The target was a DUF4920 domain-containing protein, or possibly a single domain of one. Its site spread over loops, strands and a helical stretch, mixing exposed aromatic side chains with many charged ones, particularly lysines.

Target sequence: MKKVFLSLLVAGFTLIANAQPPAGDAKPGEWYGEKITTDGAVAINDAVAKLSDGKEKVDGKIKAKITDVCPKKGCWLKLELANGETAMVKMKDYGFFLPVAAIGKTVVIDGEMKMKTTSVAELKHYAEDAKKSKEEIAKITEPKKEIRVEAKGIVIVE

Starting design, a 79-residue minibinder: SEEEEEELMEEYEREMDRQFEIFRFLRQQIEQQPIESEEERRRLLQELRQRELQVMWNLWEDFDRRRQQLREERERRRQ

The two are predicted to dock like this:
Amino acid sequence: MKKVFLSLLVAGFTLIANAQPPAGDAKPGEWYGEKITTDGAVAINDAVAKLSDGKEKVDGKIKAKITDVCPKKGCWLKLELANGETAMVKMKDYGFFLPVAAIGKTVVIDGEMKMKTTSVAELKHYAEDAKKSKEEIAKITEPKKEIRVEAKGIVIVE
Amino acid sequence: SEEEEEELMEEYEREMDRQFEIFRFLRQQIEQQPIESEEERRRLLQELRQRELQVMWNLWEDFDRRRQQLREERERRRQ
Repeated sequence: MKKVFLSLLVAGFTLIANAQPPAGDAKPGEWYGEKITTDGAVAINDAVAKLSDGKEKVDGKIKAKITDVCPKKGCWLKLELANGETAMVKMKDYGFFLPVAAIGKTVVIDGEMKMKTTSVAELKHYAEDAKKSKEEIAKITEPKKEIRVEAKGIVIVE
Repeated sequence: SEEEEEELMEEYEREMDRQFEIFRFLRQQIEQQPIESEEERRRLLQELRQRELQVMWNLWEDFDRRRQQLREERERRRQ
């Protein structure tokens, strides 16, 4: 009698936890997606410099610090760049996710890095949607360039 | 088909990018306003972040649901 009642309590507790992002401490050596090695990784700002030199994309391994992880699912990340900017990471085919504990960690990412440009016209439209004044919208005169990464695999290194 | 999934994924990514940009403008508005204390500014930015995360979650849930439906339809057509 008592053992059956206790089993029901344990089952109910575990069902509540299923709605969370991936669990884990994101310790060094933990990996997500494809298992990769860290050899040949370059600092993200060096990879960014290659795009600025006119390359369409940069393939390979990059080393970077995670500044943000989606707290609901862990399906996107943000990486620290020089100058206070960030790069956005999507996981390939949205097939794997990272825990929130990965925030602040240094990782190696194997994937593809590209420049994304948002036009002046698109930026003005988004500013209208954000209820910016006509004066503020008129100040938007330059396109926005962002670094985007598609990750096949990620490993925590520190 | 896989082509339909790719189109759905591209639609999701466009909407996600649009929303990230809208929220970036909203954050800029808060940061540029004459707010009397840094604690009040931080609180407003935190509230805005929670709204942003909820919007992004809703976009993800809709995308994932529609992707699953496409996969189920593909399986039925192959039977």

All structures and binding outcomes described here were computed, not measured. The binder's first helix ran from the target's Tyr94, past Trp76 and Met88, to the helical stretch around Tyr126. Its second helix lay against the target loops bearing Pro71, Lys73 and Tyr94. Each round altered the current lead, the best design so far, and was judged against it.

Round 1 combined E13Q and F63W, and the predicted verdict was a severely impaired binder. Both original residues had rested on the target's Tyr94, and Glu13 had also hydrogen-bonded to it and formed a salt bridge with the target's Lys90. The variant had no reliable placement. Glutamine cannot form that bridge and tryptophan may have crowded the tyrosine, but the two effects were not separated.

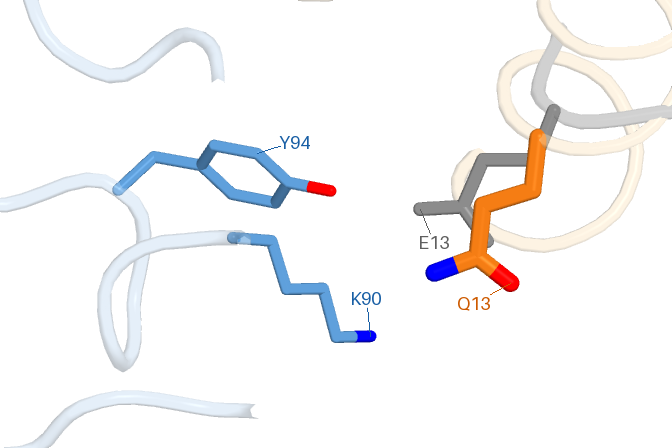
E13Q beside the target's Lys90 and Tyr94, with the old side chain gray, the new one orange and target residues blue. In every panel, a dashed line is a polar contact in that particular model; only those that persist from model to model count as bonds in the text.

Round 2 made the swap Q54V, and the modelled grip neither tightened nor loosened appreciably. Neither glutamine nor valine made lasting contact with the target from this second-helix position, which probably explained the tolerance.

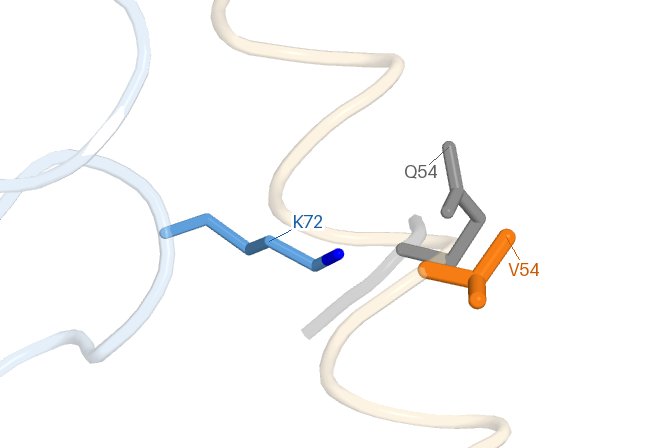
Q54V with the target's Lys72.

After L53D in round 3, predicted binding deteriorated sharply. The binder's Leu53 had packed against the target's Pro71, and with aspartate no dependable pose emerged. A proline ring offers a nonpolar surface and no hydrogen-bond donor, so it was probably a poor partner for a short, charged side chain.

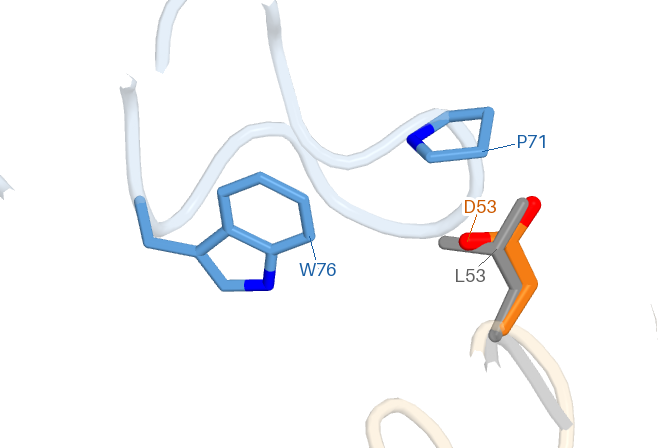
L53D, laid onto the earlier pose, with the target's Pro71 and Trp76.

In round 4, the binder bearing Y12F was expected to stick about as well as the current lead. Phenylalanine leaned on the target's Tyr94 as tyrosine had, suggesting that the hydroxyl contributed little. The lead kept its tyrosine.

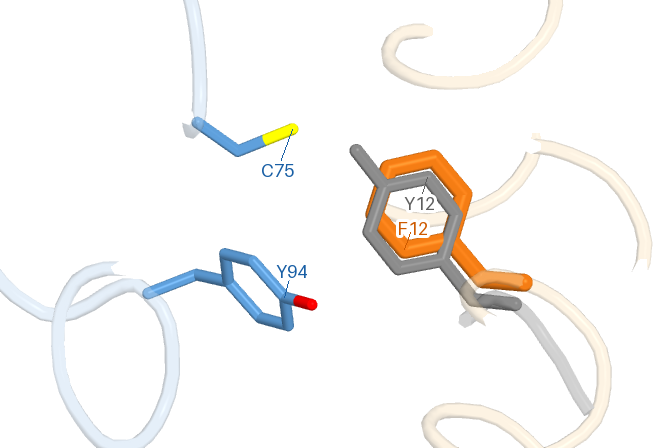
Y12F with the target's Cys75 and Tyr94.

Round 5 paired R24V with F25W and was flagged for a large predicted loss of affinity. The binder's Arg24 had lain against the target's Lys144 despite their like charges. Phe25 had nestled among the target's Tyr126, Ala127, Lys132 and Ile140, with a backbone hydrogen bond to Lys132. The variant could not be placed with confidence. Tryptophan may have been too bulky for that niche, although the loss of arginine could also have mattered.

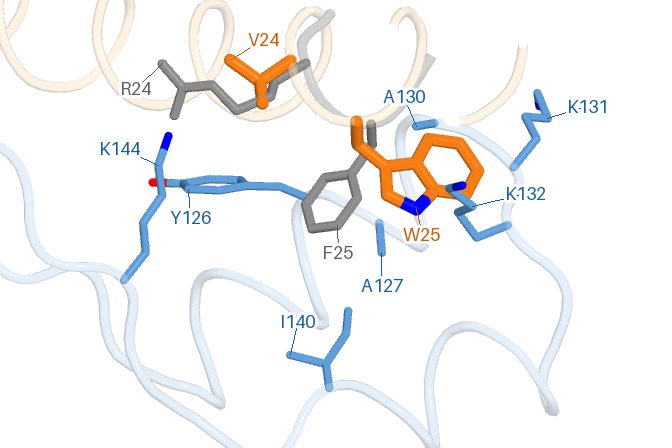
F25W and R24V, laid onto the earlier pose, near the target's Tyr126, Lys132, Ile140 and Lys144.

Round 6 brought I22N and W60V, with the computed verdict of a much weaker binder. Ile22 had touched the target's Tyr126, Asp129 and Ala130, while Trp60 had covered its Lys73, Tyr94 and Phe97. No trustworthy pose remained. Both helices gave up nonpolar surface at once, so either swap could have been responsible.

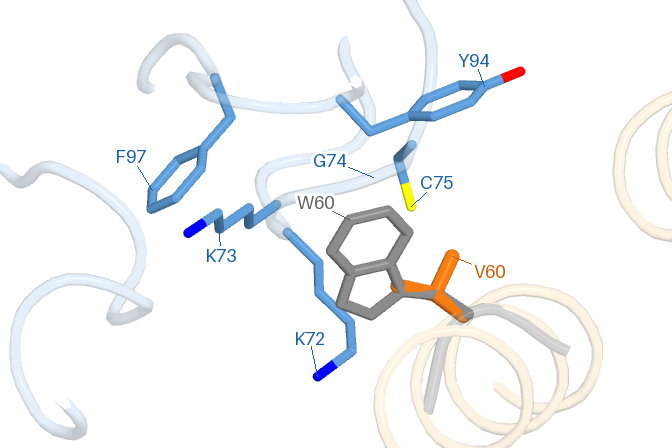
W60V with the target's Lys73, Tyr94 and Phe97.

With R24S and R67F in round 7, the predicted grip loosened greatly. Serine kept no regular contact where Arg24 had met the target's Lys144. Phenylalanine, unable to replace Arg67's hydrogen bond to the backbone of the target's Asp93, only grazed that residue. New packing between the binder's Met16 and the target's Trp76 apparently could not offset these losses.

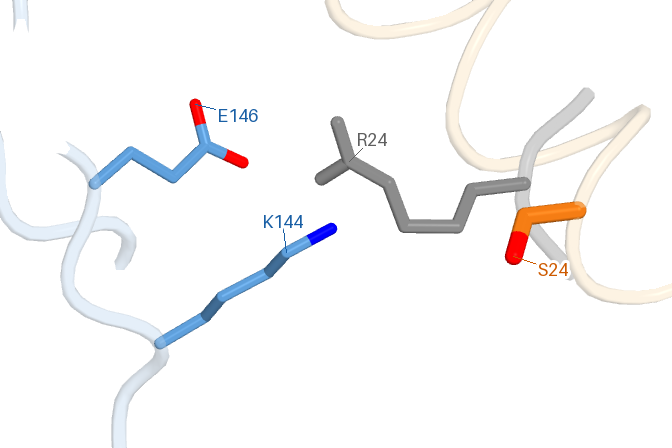
R24S with the target's Lys144 and Glu146.

Round 8 tested R24H, and modelled binding deteriorated. Histidine left the target's Lys144, packed against its Met88 and Glu146, and hydrogen-bonded to the latter. However, the pose shifted. The binder's Met9 and Tyr12 came off the target's Tyr94, though Met16 reached it, and Glu13 lost its packing on Lys90 and approached the like-charged Asp93. An attractive local bond seemed to have come at the expense of contacts farther along the helix.

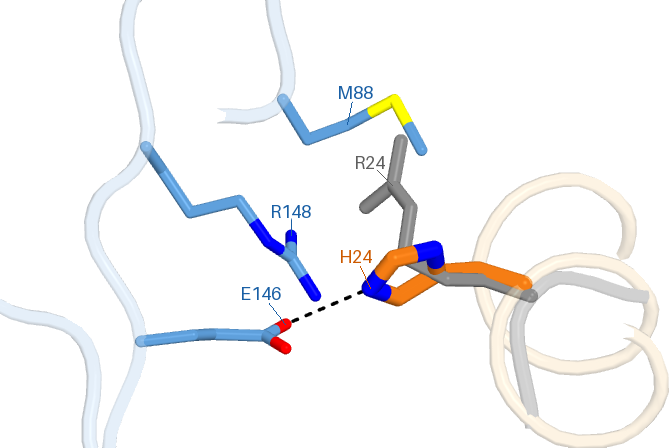
R24H, with the old binder laid onto the new pose, near the target's Met88, Glu146 and Arg148.

In round 9, the binder carrying I22T and F25Y was predicted to stick less well than the current lead. The smaller threonine merely brushed the target's Tyr126 and Ala130. Tyrosine hydrogen-bonded to the target's Glu136 and lay on Ala130 and Lys132, but gave up Tyr126, Ala127 and Ile140. The binder's Leu26 also lost Ala130. Together, the swaps appeared to trade snug packing for a polar bond of lesser worth.

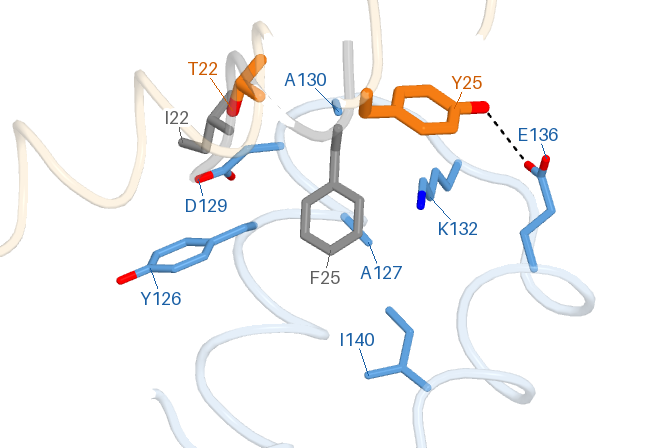
F25Y and I22T with the target's Tyr126, Ala130, Glu136 and Ile140.

Round 10 introduced L26K and E61Q and was flagged for a predicted affinity gain. Lysine packed on the target's Ala130 as leucine had, and position 61 made no sustained contact before or after. The target's Lys132 gained a hydrogen bond from the binder's Gln28 and lost the backbone bond with Phe25. These contacts did not clearly explain the gain or single out either swap. Both were carried forward in the new lead.

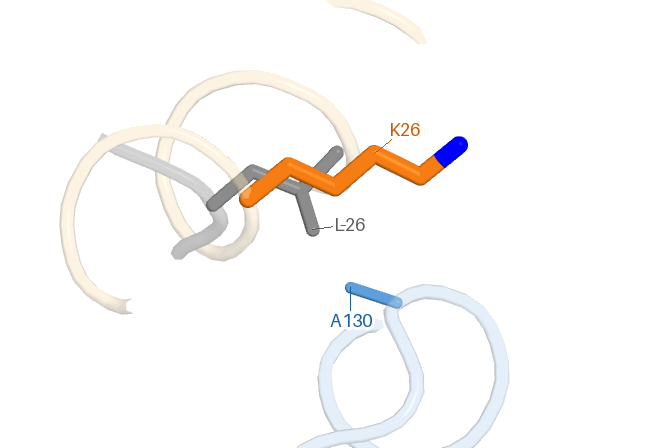
L26K with the target's Ala130.

For E21H in round 11, the predicted verdict was an improved binder. Glu21 had packed against the target's Tyr126 and Lys144, but held its negative charge near Glu146. Histidine kept the Tyr126 contact, added packing on the target's Thr118, and hydrogen-bonded to both Thr118 and Glu146. Replacing an acid with a ring plausibly eased repulsion and improved the fit, even though the binder's Asp17 now sat near Glu146. The swap joined the lead.

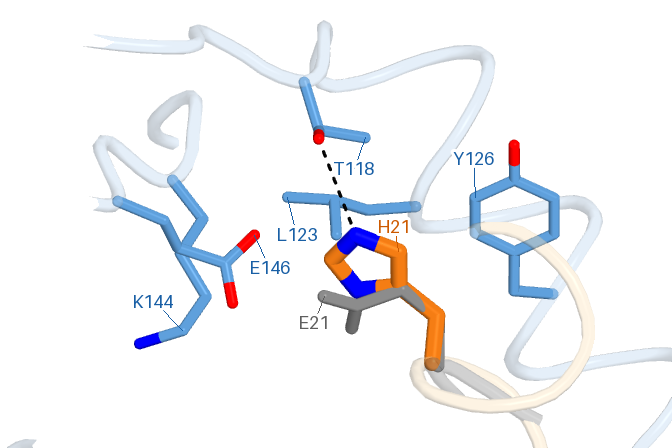
E21H with the target's Thr118, Tyr126, Lys144 and Glu146.

Round 12 made the swap Q29I, and the computed grip tightened. Glutamine had hydrogen-bonded to the backbone of the target's Lys131 and rested on Lys132, whereas isoleucine kept only the packing. The hydrocarbon stem of a lysine may have suited a nonpolar partner better, and an exposed hydrogen bond often adds little because water competes for it. This variant became the current lead.

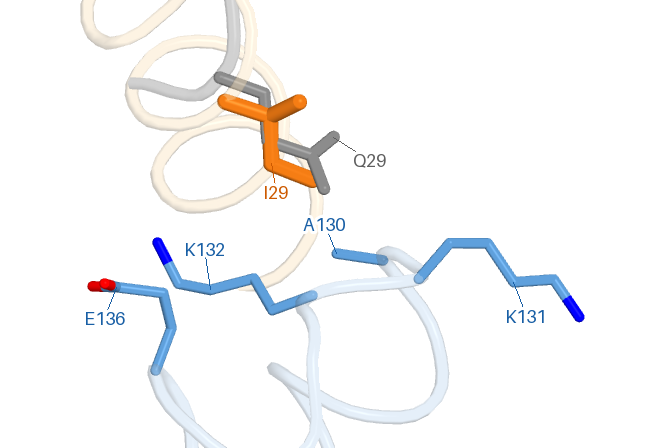
Q29I with the target's Lys131 and Lys132.

After Y12H and R18F in round 13, predicted binding fell steeply. The binder's Tyr12 had touched the target's Tyr94, while Arg18 had lain on Tyr126 and formed a salt bridge with Asp129. No convincing pose was found. Losing the bridge was a plausible cause, but the more polar ring at position 12 could not be excluded.

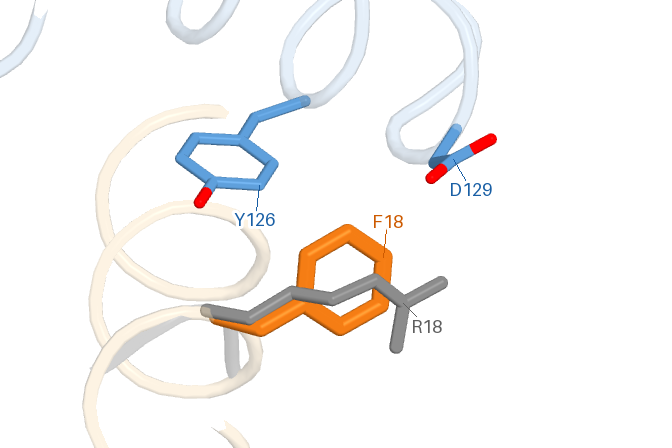
R18F, laid onto the earlier pose, with the target's Tyr126 and Asp129.

In round 14, the binder bearing F20M was expected to hold about as well as the current lead, which stayed unchanged. Methionine retained the target's Met88 but let go of Trp76. Elsewhere, the binder's Arg24 stopped packing on the target's Lys144, and Arg27 drew away from the like-charged Lys78. These small losses and reliefs may have cancelled.

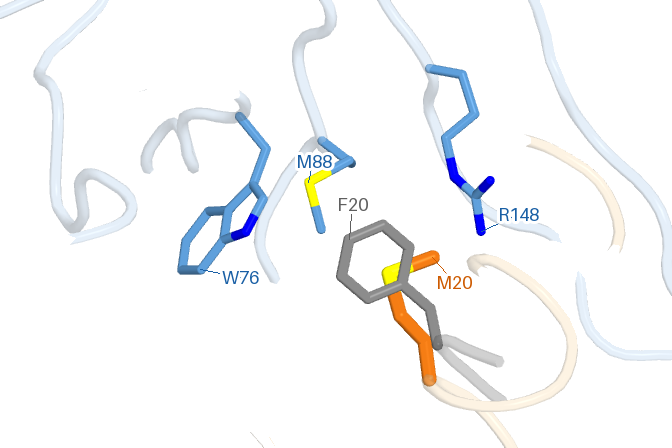
F20M with the target's Trp76, Met88 and Arg148.

Round 15 combined F20M with W60F and was flagged as having little predicted effect on affinity. Met20 again reached only the target's Met88, now joined there by the binder's Met16. Phe60 preserved tryptophan's contacts with the target's Lys73, Tyr94 and Phe97, but not Cys75. Neither swap was kept.

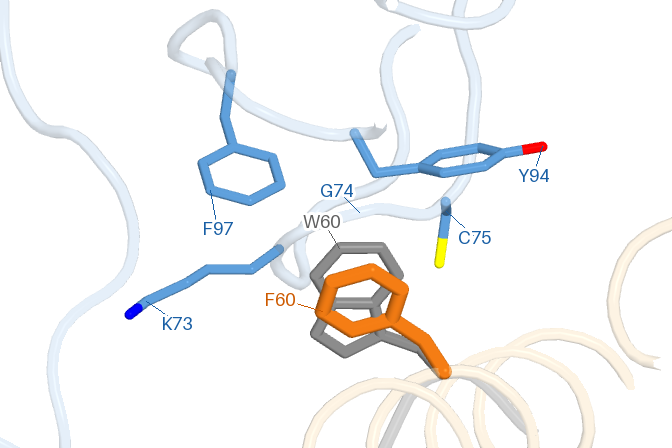
W60F, made alongside F20M, with the target's Lys73, Cys75, Tyr94 and Phe97.

Round 16 tried W60F alone, and the modelled verdict was a strongly impaired binder. This time phenylalanine held the target's Lys73, Cys75 and Phe97 but lost Tyr94. The smaller ring apparently could not span the whole patch, and the contrast with round 15 suggested that Tyr94 was the costlier contact to surrender. Why methionine at binder position 20 made the difference was unclear.

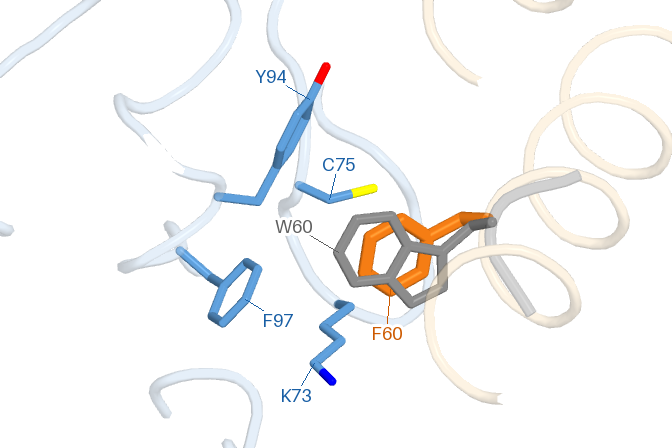
W60F on its own, with the target's Lys73, Cys75, Tyr94 and Phe97.

With H21F in round 17, the predicted grip stayed about the same. Phenylalanine gave up histidine's hydrogen bonds but packed more widely, on the target's Thr118, Leu123, Tyr126, Lys144 and Glu146. The binder's Arg24 lost its packing on Lys144, while Asp17 and Arg27 moved clear of like charges. Broader packing may therefore have substituted for the bonds. The lead kept histidine.

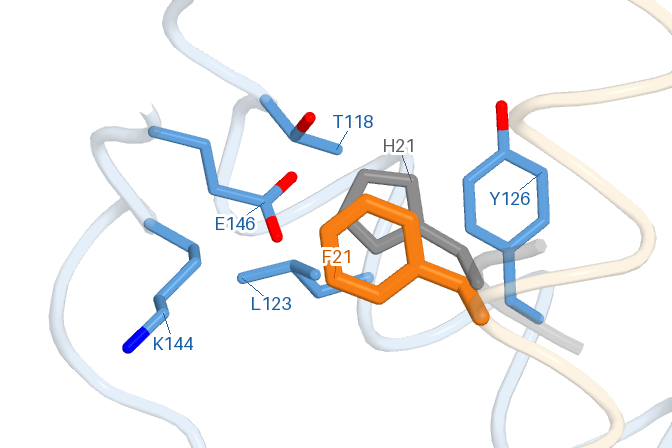
H21F with the target's Thr118, Leu123, Tyr126, Lys144 and Glu146.

The best design overall was that of round 12, carrying E21H, L26K, Q29I and E61Q. It was predicted to bind far better than the starting design, with a confidently modelled interface.

Final sequence: SEEEEEELMEEYEREMDRQFHIFRFKRQIIEQQPIESEEERRRLLQELRQRELQVMWNLWQDFDRRRQQLREERERRRQ

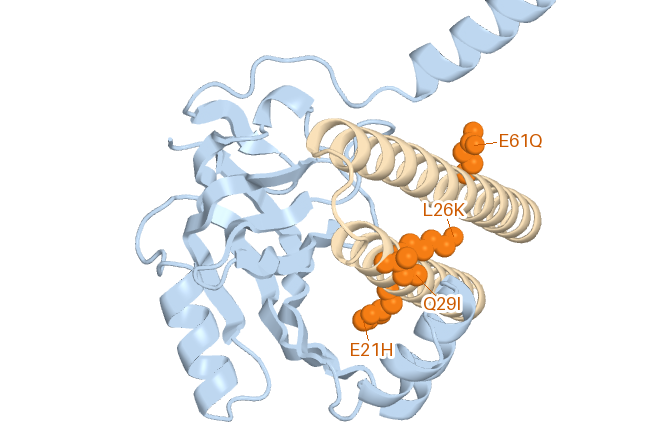
The final complex, with the target pale blue, the binder pale orange and side chains that differ from the start as orange spheres.

The predictions favored a binder that covered both of the target's tyrosines. Around Tyr94, that meant tryptophan at binder position 60, tyrosine or phenylalanine at 12, and the retained Glu13 and Phe63. Around Tyr126, it meant Ile22 and Phe25, an uncharged ring at 21 facing Thr118 and Glu146, and isoleucine at 29 against Lys132. Leu53 supplied a nonpolar partner for the target's Pro71, and position 20 accepted phenylalanine or methionine against Met88. Lys26 and Gln61 were favored as a pair.

The predictions also favored keeping the binder's Arg18, Arg24 and Arg67, although the evidence for Arg18 and Arg67, as for positions 13, 22, 25 and 63, came only from paired swaps. They disfavored an acid at 21 or 53, a smaller ring at 60 on its own, and new hydrogen bonds bought at the cost of established packing.